Q: A tyrosine sits on a strand of the target, offering a binder both its ring and its backbone. It belongs to a transposase IS200-like domain-containing protein from Bacteroidota.

The target sequence is: MPNTYTQIYIQVVFATKGRDIKIKSEVREEVEKYICGIFSNKKQKVLAIYANPDHIHIFFSYKSLQITIPELIKTVKIESTNFINDKKLCFGKFSWQEGYGAFSYAKSQKDKVVSYILNQEKHHSKKSFREEYMEMLNAFEIEFKNEYLFDFYYELR

The starting minibinder, 65 residues long, is: ERPMRNGFIVMTGKEFLAWLRDNQDVPQALLENAKGELLVPILRPKPDNPDRYTPEEVFSLDVDR

This is the structural model for those sequences.
Amino acid sequence: MPNTYTQIYIQVVFATKGRDIKIKSEVREEVEKYICGIFSNKKQKVLAIYANPDHIHIFFSYKSLQITIPELIKTVKIESTNFINDKKLCFGKFSWQEGYGAFSYAKSQKDKVVSYILNQEKHHSKKSFREEYMEMLNAFEIEFKNEYLFDFYYELR
Amino acid sequence: ERPMRNGFIVMTGKEFLAWLRDNQDVPQALLENAKGELLVPILRPKPDNPDRYTPEEVFSLDVDR
Repeated sequence: MPNTYTQIYIQVVFATKGRDIKIKSEVREEVEKYICGIFSNKKQKVLAIYANPDHIHIFFSYKSLQITIPELIKTVKIESTNFINDKKLCFGKFSWQEGYGAFSYAKSQKDKVVSYILNQEKHHSKKSFREEYMEMLNAFEIEFKNEYLFDFYYELR
Repeated sequence: ERPMRNGFIVMTGKEFLAWLRDNQDVPQALLENAKGELLVPILRPKPDNPDRYTPEEVFSLDVDR
């Protein structure tokens, strides 16, 4: 029996560049739909997606192993940046920060992660992106050097 | 006899994908820094708290191999 089918679930998180260029609620769904289209074109199944003003969560079933996660995310960032700027969906020139976090989850955790992502607006009524991301990393007890966190999201170029 | 880069053992793209397939029930992380360097902290349950995870070893990911 070949090992050609797997159940791999990945949450990816990355952030917009610049404090003033945000994905406003009026264009959120359009950005999400375009990104889902990029994932589908690469034969991956998005299970949940939410574009916050300053960061995005994408939870997907990693069905095609012909593209690596770094290659996939690079494609998503490039194509979504072009889409957002060509359609002028944000005020000013939009870009994503360098870097991202990608986290795998067990099948038993799938519904909980989906629910978390679909409730992002309520969650962020009380917590900033930084607080959220630090909590995610702290739950894994990953010791984070500044090069993983601050160069990853806030001070690059 | 594994190659090393910047003090990390190198993991190939093929090795990382195999790891994900073989460890689907174990959380794993992949972090990209500002320089585009890809680091894989292999996560294991802590011996004294199985609900928490700790990086056992951090690899440098080489997606071109």

How do they meet?

A: All structures and binding effects here are computed, not measured. A binder strand pairs with the target's: binder Glu32 and Leu30 form backbone hydrogen bonds with that tyrosine, Tyr100, and with Ala102, respectively. The binder's helix rests on target Tyr62 and Leu65, while its other strands reach Phe140, Ile142 and Tyr148.

Q: What does mutating binder Leu39 to Lys do?

A: It is expected to reduce affinity sharply. Leu39, in the third strand, lies against target Tyr148, and the variant has no reliable pose. A charged side chain probably covers that ring less well.

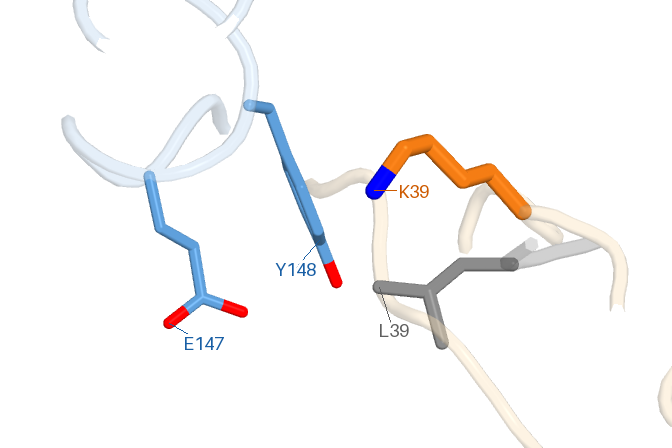
Leu39 to Lys, overlaid on the earlier pose, with the old side chain gray, the new one orange, and target Glu147 and Tyr148 blue. Each close-up shows one of several predicted models, with close polar atoms joined by dashes; some don't hold up in repeat predictions, and the text doesn't count them.

Q: And Ala29 to Glu, in the binder's second strand?

A: This variant is predicted to bind far worse. Ala29 contacts target Phe103. Glutamate's placement is uncertain, but burying a charge against that ring would likely be costly.

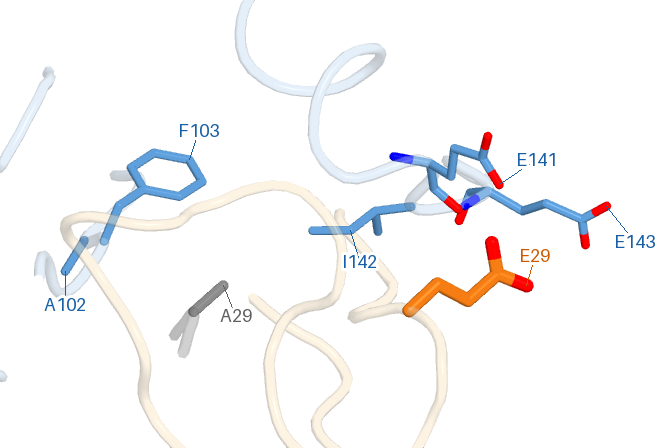
Ala29 to Glu, overlaid on the earlier pose, near target Phe103 and Ile142.

Q: What about Ala29 to Phe?

A: It is a poorer predicted binder, with no dependable pose. Since both a charged and a hydrophobic replacement lose, space beside target Phe103 may be limited.

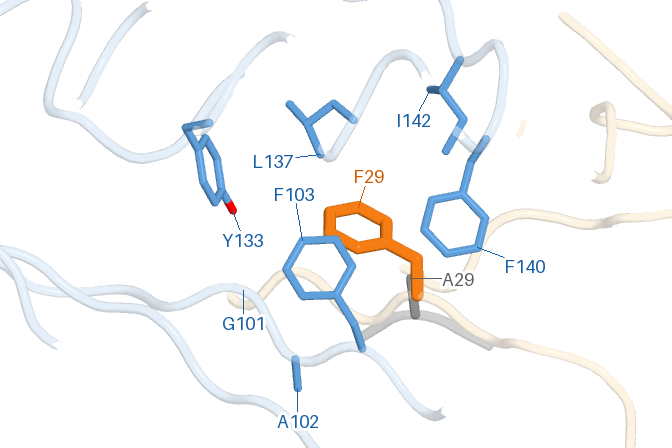
Ala29 to Phe, with target Phe103, Tyr133, Leu137 and Phe140.

Q: How does binder Ala34 to Leu fare?

A: It is computed to be strongly unfavorable. This loop alanine only grazes target Glu98, Glu147 and Asp151, and the variant cannot be placed reliably, so contacts leave the loss unexplained.

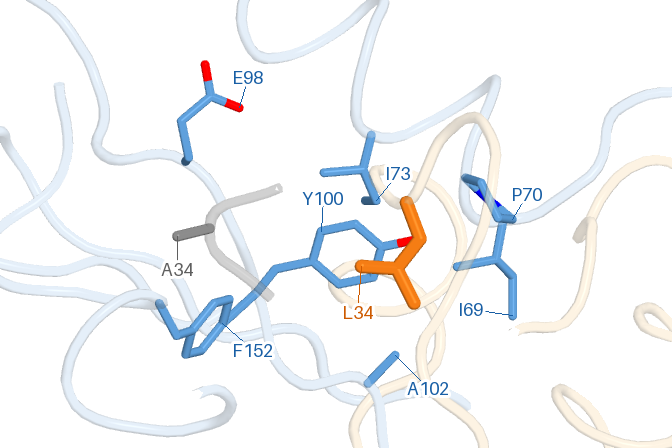
Ala34 to Leu, overlaid on the earlier pose, with target Glu98, Tyr100 and Phe152.

Q: Suppose we change binder Glu32 to Arg?

A: The variant is predicted to bind worse. Glu32 lies against target Gly99 and Tyr100 and hydrogen-bonds to their backbone, though close to the like-charged Glu98. Arginine yields no trustworthy pose; glutamate's fit may matter more than that repulsion.

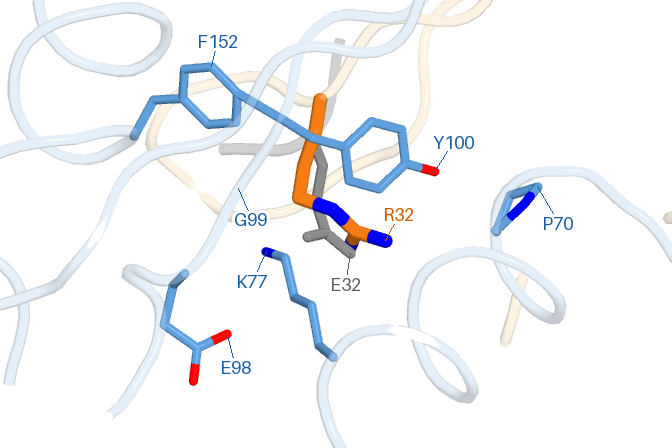
Glu32 to Arg, overlaid on the earlier pose, near target Lys77, Glu98 and Tyr100.

Q: What of Phe16 to Ile, in the binder's helix?

A: That is inferior by the score. Phe16 only brushes target Ile69, and the variant's pose is uncertain. The ring might support the binder's own fold, but the contacts don't say.

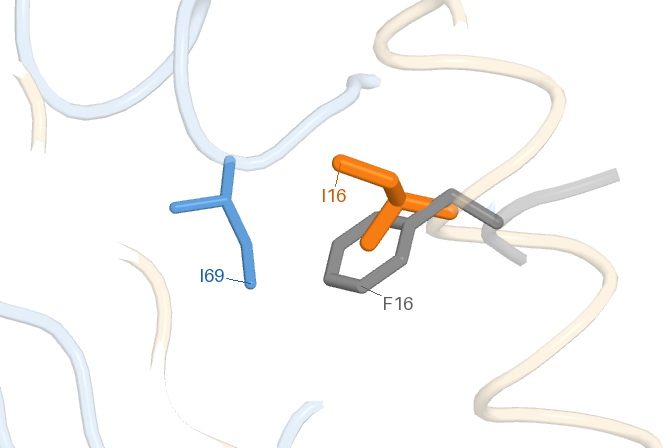
Phe16 to Ile, beside target Ile69.

Q: And binder Ala34 to Trp?

A: Predicted binding is much worse, and no clear pose emerges. Alanine hardly touches the target, yet leucine and tryptophan both lose, suggesting this loop tolerates little bulk.

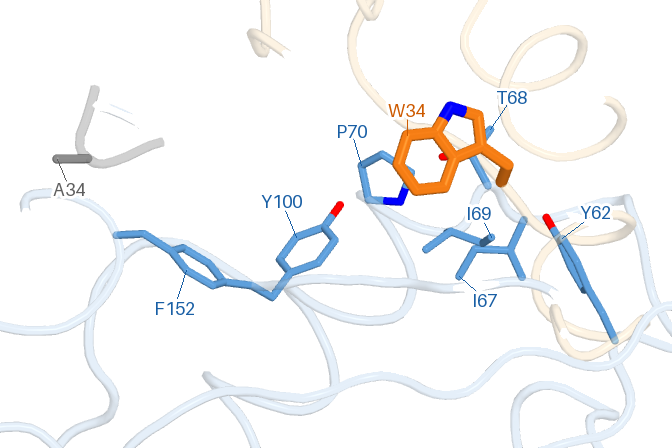
Ala34 to Trp, overlaid on the earlier pose, with target Tyr62, Ile69 and Tyr100.

Q: What follows from binder Gln24 to Gly?

A: It is expected to reduce affinity greatly. This loop glutamine hydrogen-bonds to the backbone of target Gln7 and rests against Gln7 and Ile8. Glycine has no side chain for either job, which may explain why the variant finds no settled pose.

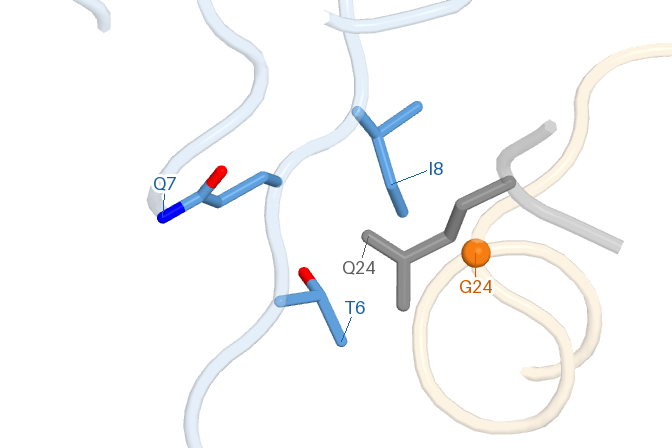
Gln24 to Gly, overlaid on the earlier pose, near target Thr6, Gln7 and Ile8.

Q: Next door, what does Asp25 to Lys do?

A: It makes a far poorer predicted binder, of uncertain pose. Binder Asp25 only skims target Ala106, too little to explain the drop.

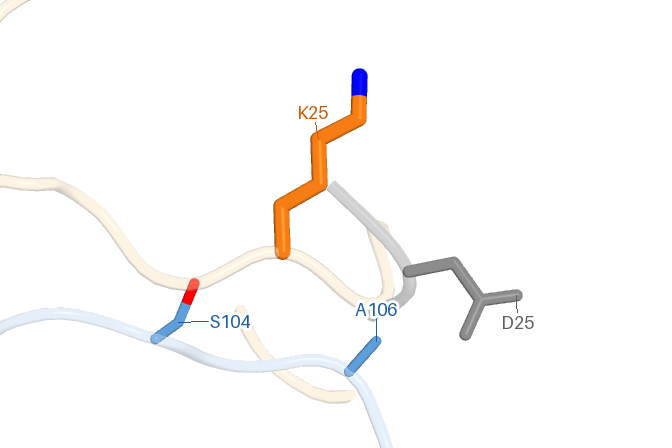
Asp25 to Lys, overlaid on the earlier pose, near target Ser104 and Ala106.

Q: How about binder Asn33 to Gly?

A: The mutation is computed to be highly unfavorable. Asn33 lightly touches target Gly99 and Glu147, and the variant has no reliable placement. Glycine's flexibility may loosen the strand that pairs with the target.

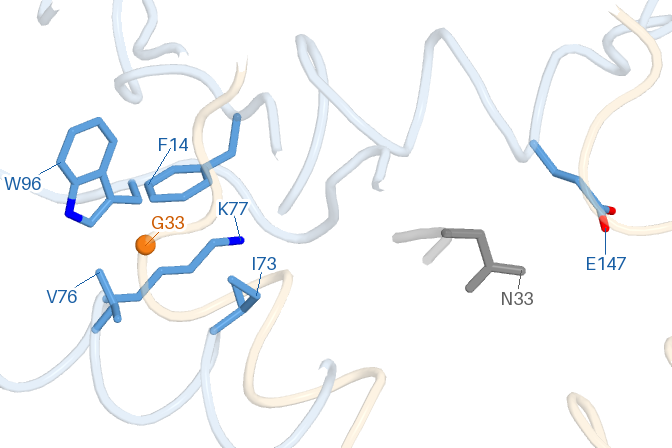
Asn33 to Gly, overlaid on the earlier pose, with target Lys77, Trp96 and Glu147.

Q: And Pro55 to Val, in the binder's fourth strand?

A: This variant is predicted to bind better and becomes the best design so far. Proline leans on target Glu141, whereas valine meets Ile142. That hydrophobic match, and valine's preference for strands, may outweigh two losses: binder Val26's backbone hydrogen bond to target Ser104, and binder Lys46's packing against Glu141.

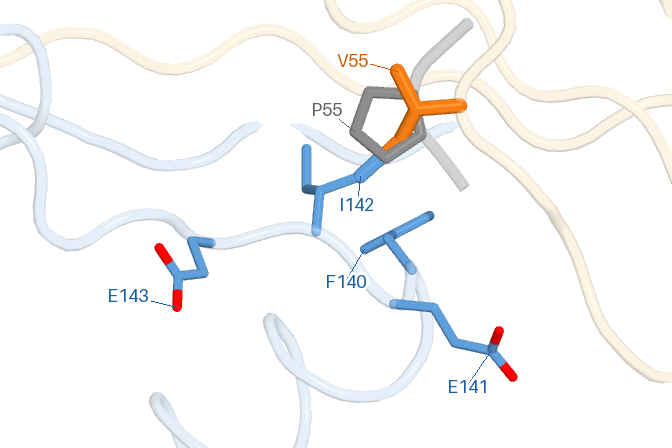
Pro55 to Val, with target Phe140, Glu141 and Ile142.

Q: With Val55 kept, what does binder Phe8 to Lys do?

A: It is expected to enhance affinity greatly, and is carried forward. The loop phenylalanine has no steady target contact, while lysine forms a salt bridge with target Glu147. Binder Ala34 gains a backbone hydrogen bond with target Leu149 and contact with Phe150, and binder Leu39 reaches Glu147. The charge pair plausibly draws this stretch closer, although binder Asn33 leaves target Tyr148 and binder Lys46 loses its salt bridge to Glu141.

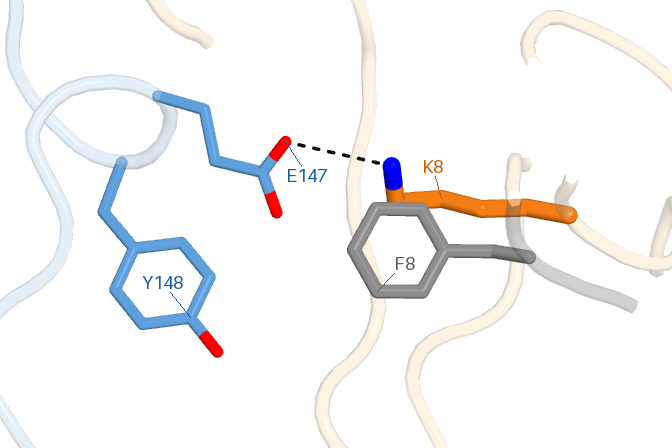
Phe8 to Lys, with target Glu147 and Tyr148.

Q: On that design, what about binder Tyr53 to Asp?

A: The variant is inferior by the score. Tyr53, in the fourth strand, lies against target Glu141 and hydrogen-bonds to it through its own backbone. Aspartate holds no lasting contact, and binder Arg52 also stops packing against Glu141. Repulsion between the acids may contribute.

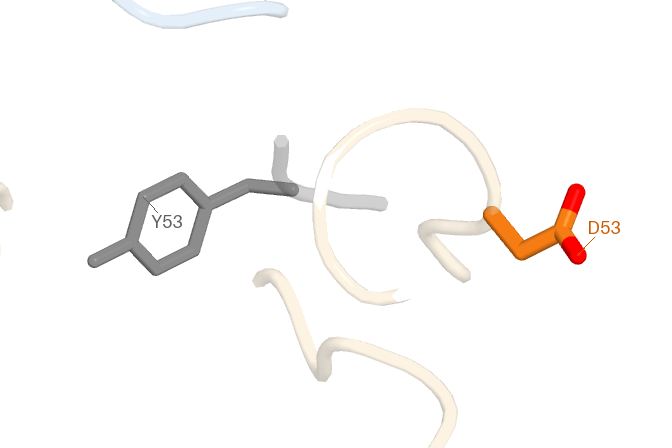
Tyr53 to Asp, with the old binder overlaid on the new pose and no target residue near enough to draw.

Q: And Leu20 to Met, in the binder's helix?

A: Predicted binding is essentially unchanged, so leucine stays. Methionine keeps the contact with target Tyr62 and adds Ile8 and Ile69, but binder Leu17 loses Tyr62. These changes may cancel.

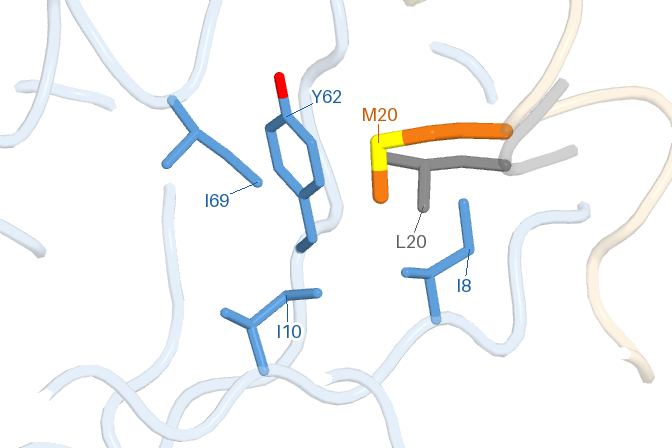
Leu20 to Met, with target Ile8, Ile10, Tyr62 and Ile69.

Q: What happens with binder Glu32 to Phe?

A: It is predicted to bind far worse than the best design so far, with no convincing pose. A phenyl ring cannot replace glutamate's hydrogen bond to the backbone of target Gly99. Arginine also loses, so glutamate's particular shape and polarity seem to matter.

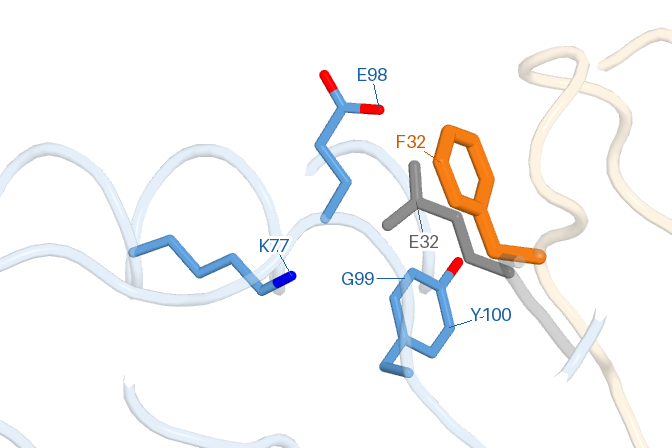
Glu32 to Phe, with target Lys77, Glu98, Gly99 and Tyr100.

Q: And binder Gln28 to Phe?

A: This is computed to be favorable, and is kept. The loop residue retains its backbone hydrogen bonds with target Ser104 and now also packs against Ile10, Ile69 and Ser104, apparently covering a hydrophobic patch that glutamine leaves unused. Binder Phe16 gains target Thr68, and binder Leu20 gains Ile8 and Leu65. Meanwhile, binder Leu17 and Pro27 lose target Tyr62 and Phe140, respectively, and Lys8's salt bridge disappears, so that bridge may not be lysine's whole contribution.

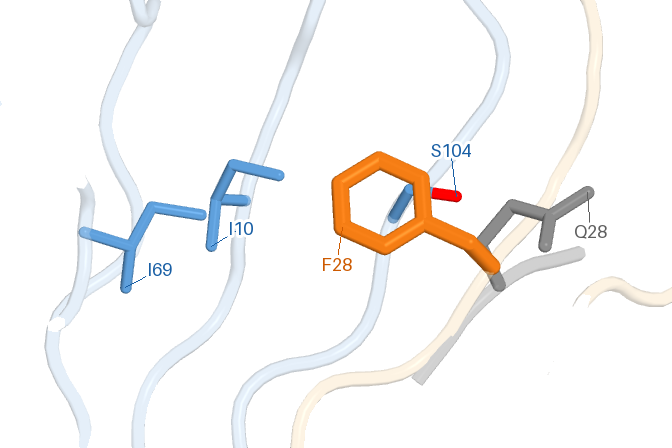
Gln28 to Phe, with target Ile10, Ile69 and Ser104.

Q: Which design is best overall?

A: The one combining Pro55 to Val, Phe8 to Lys and Gln28 to Phe. It is a far better predicted binder than the start, with a confidently modelled interface.

Its sequence is: ERPMRNGKIVMTGKEFLAWLRDNQDVPFALLENAKGELLVPILRPKPDNPDRYTVEEVFSLDVDR

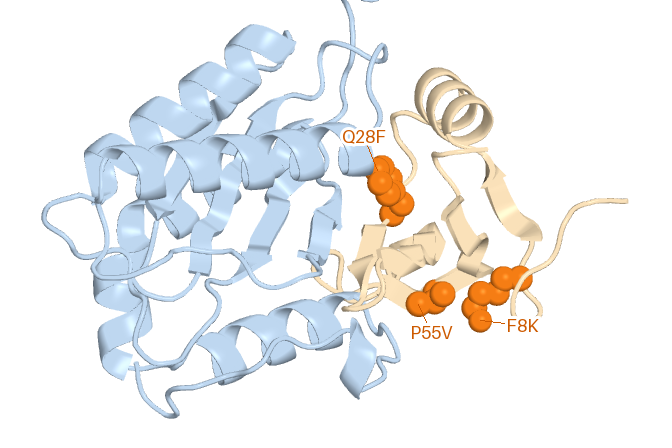
The final complex, with the target pale blue, the binder pale orange, and side chains that differ from the start as orange spheres.

Q: What does this target want from a binder?

A: The predictions favor backbone pairing with target Tyr100, Ala102 and Ser104, through binder Glu32, Leu30 and Phe28, surrounded by hydrophobic packing. That means an aromatic ring at binder position 28 for target Ile10 and Ile69, leucines at 31 and 39 for Tyr148, valine at 55 for Ile142, and leucine or methionine at 20 for Tyr62.

They also favor lysine at binder position 8, tyrosine at 53, and side chains at 24 and 32 that hydrogen-bond to target backbone, as glutamine and glutamate do. On the binder, they disfavor enlarging Ala29 or Ala34, glycine at 24 or 33, lysine at 25 or 39, isoleucine at 16, aspartate at 53, and arginine or phenylalanine at 32. Even positions that scarcely touch the target can matter greatly to predicted binding.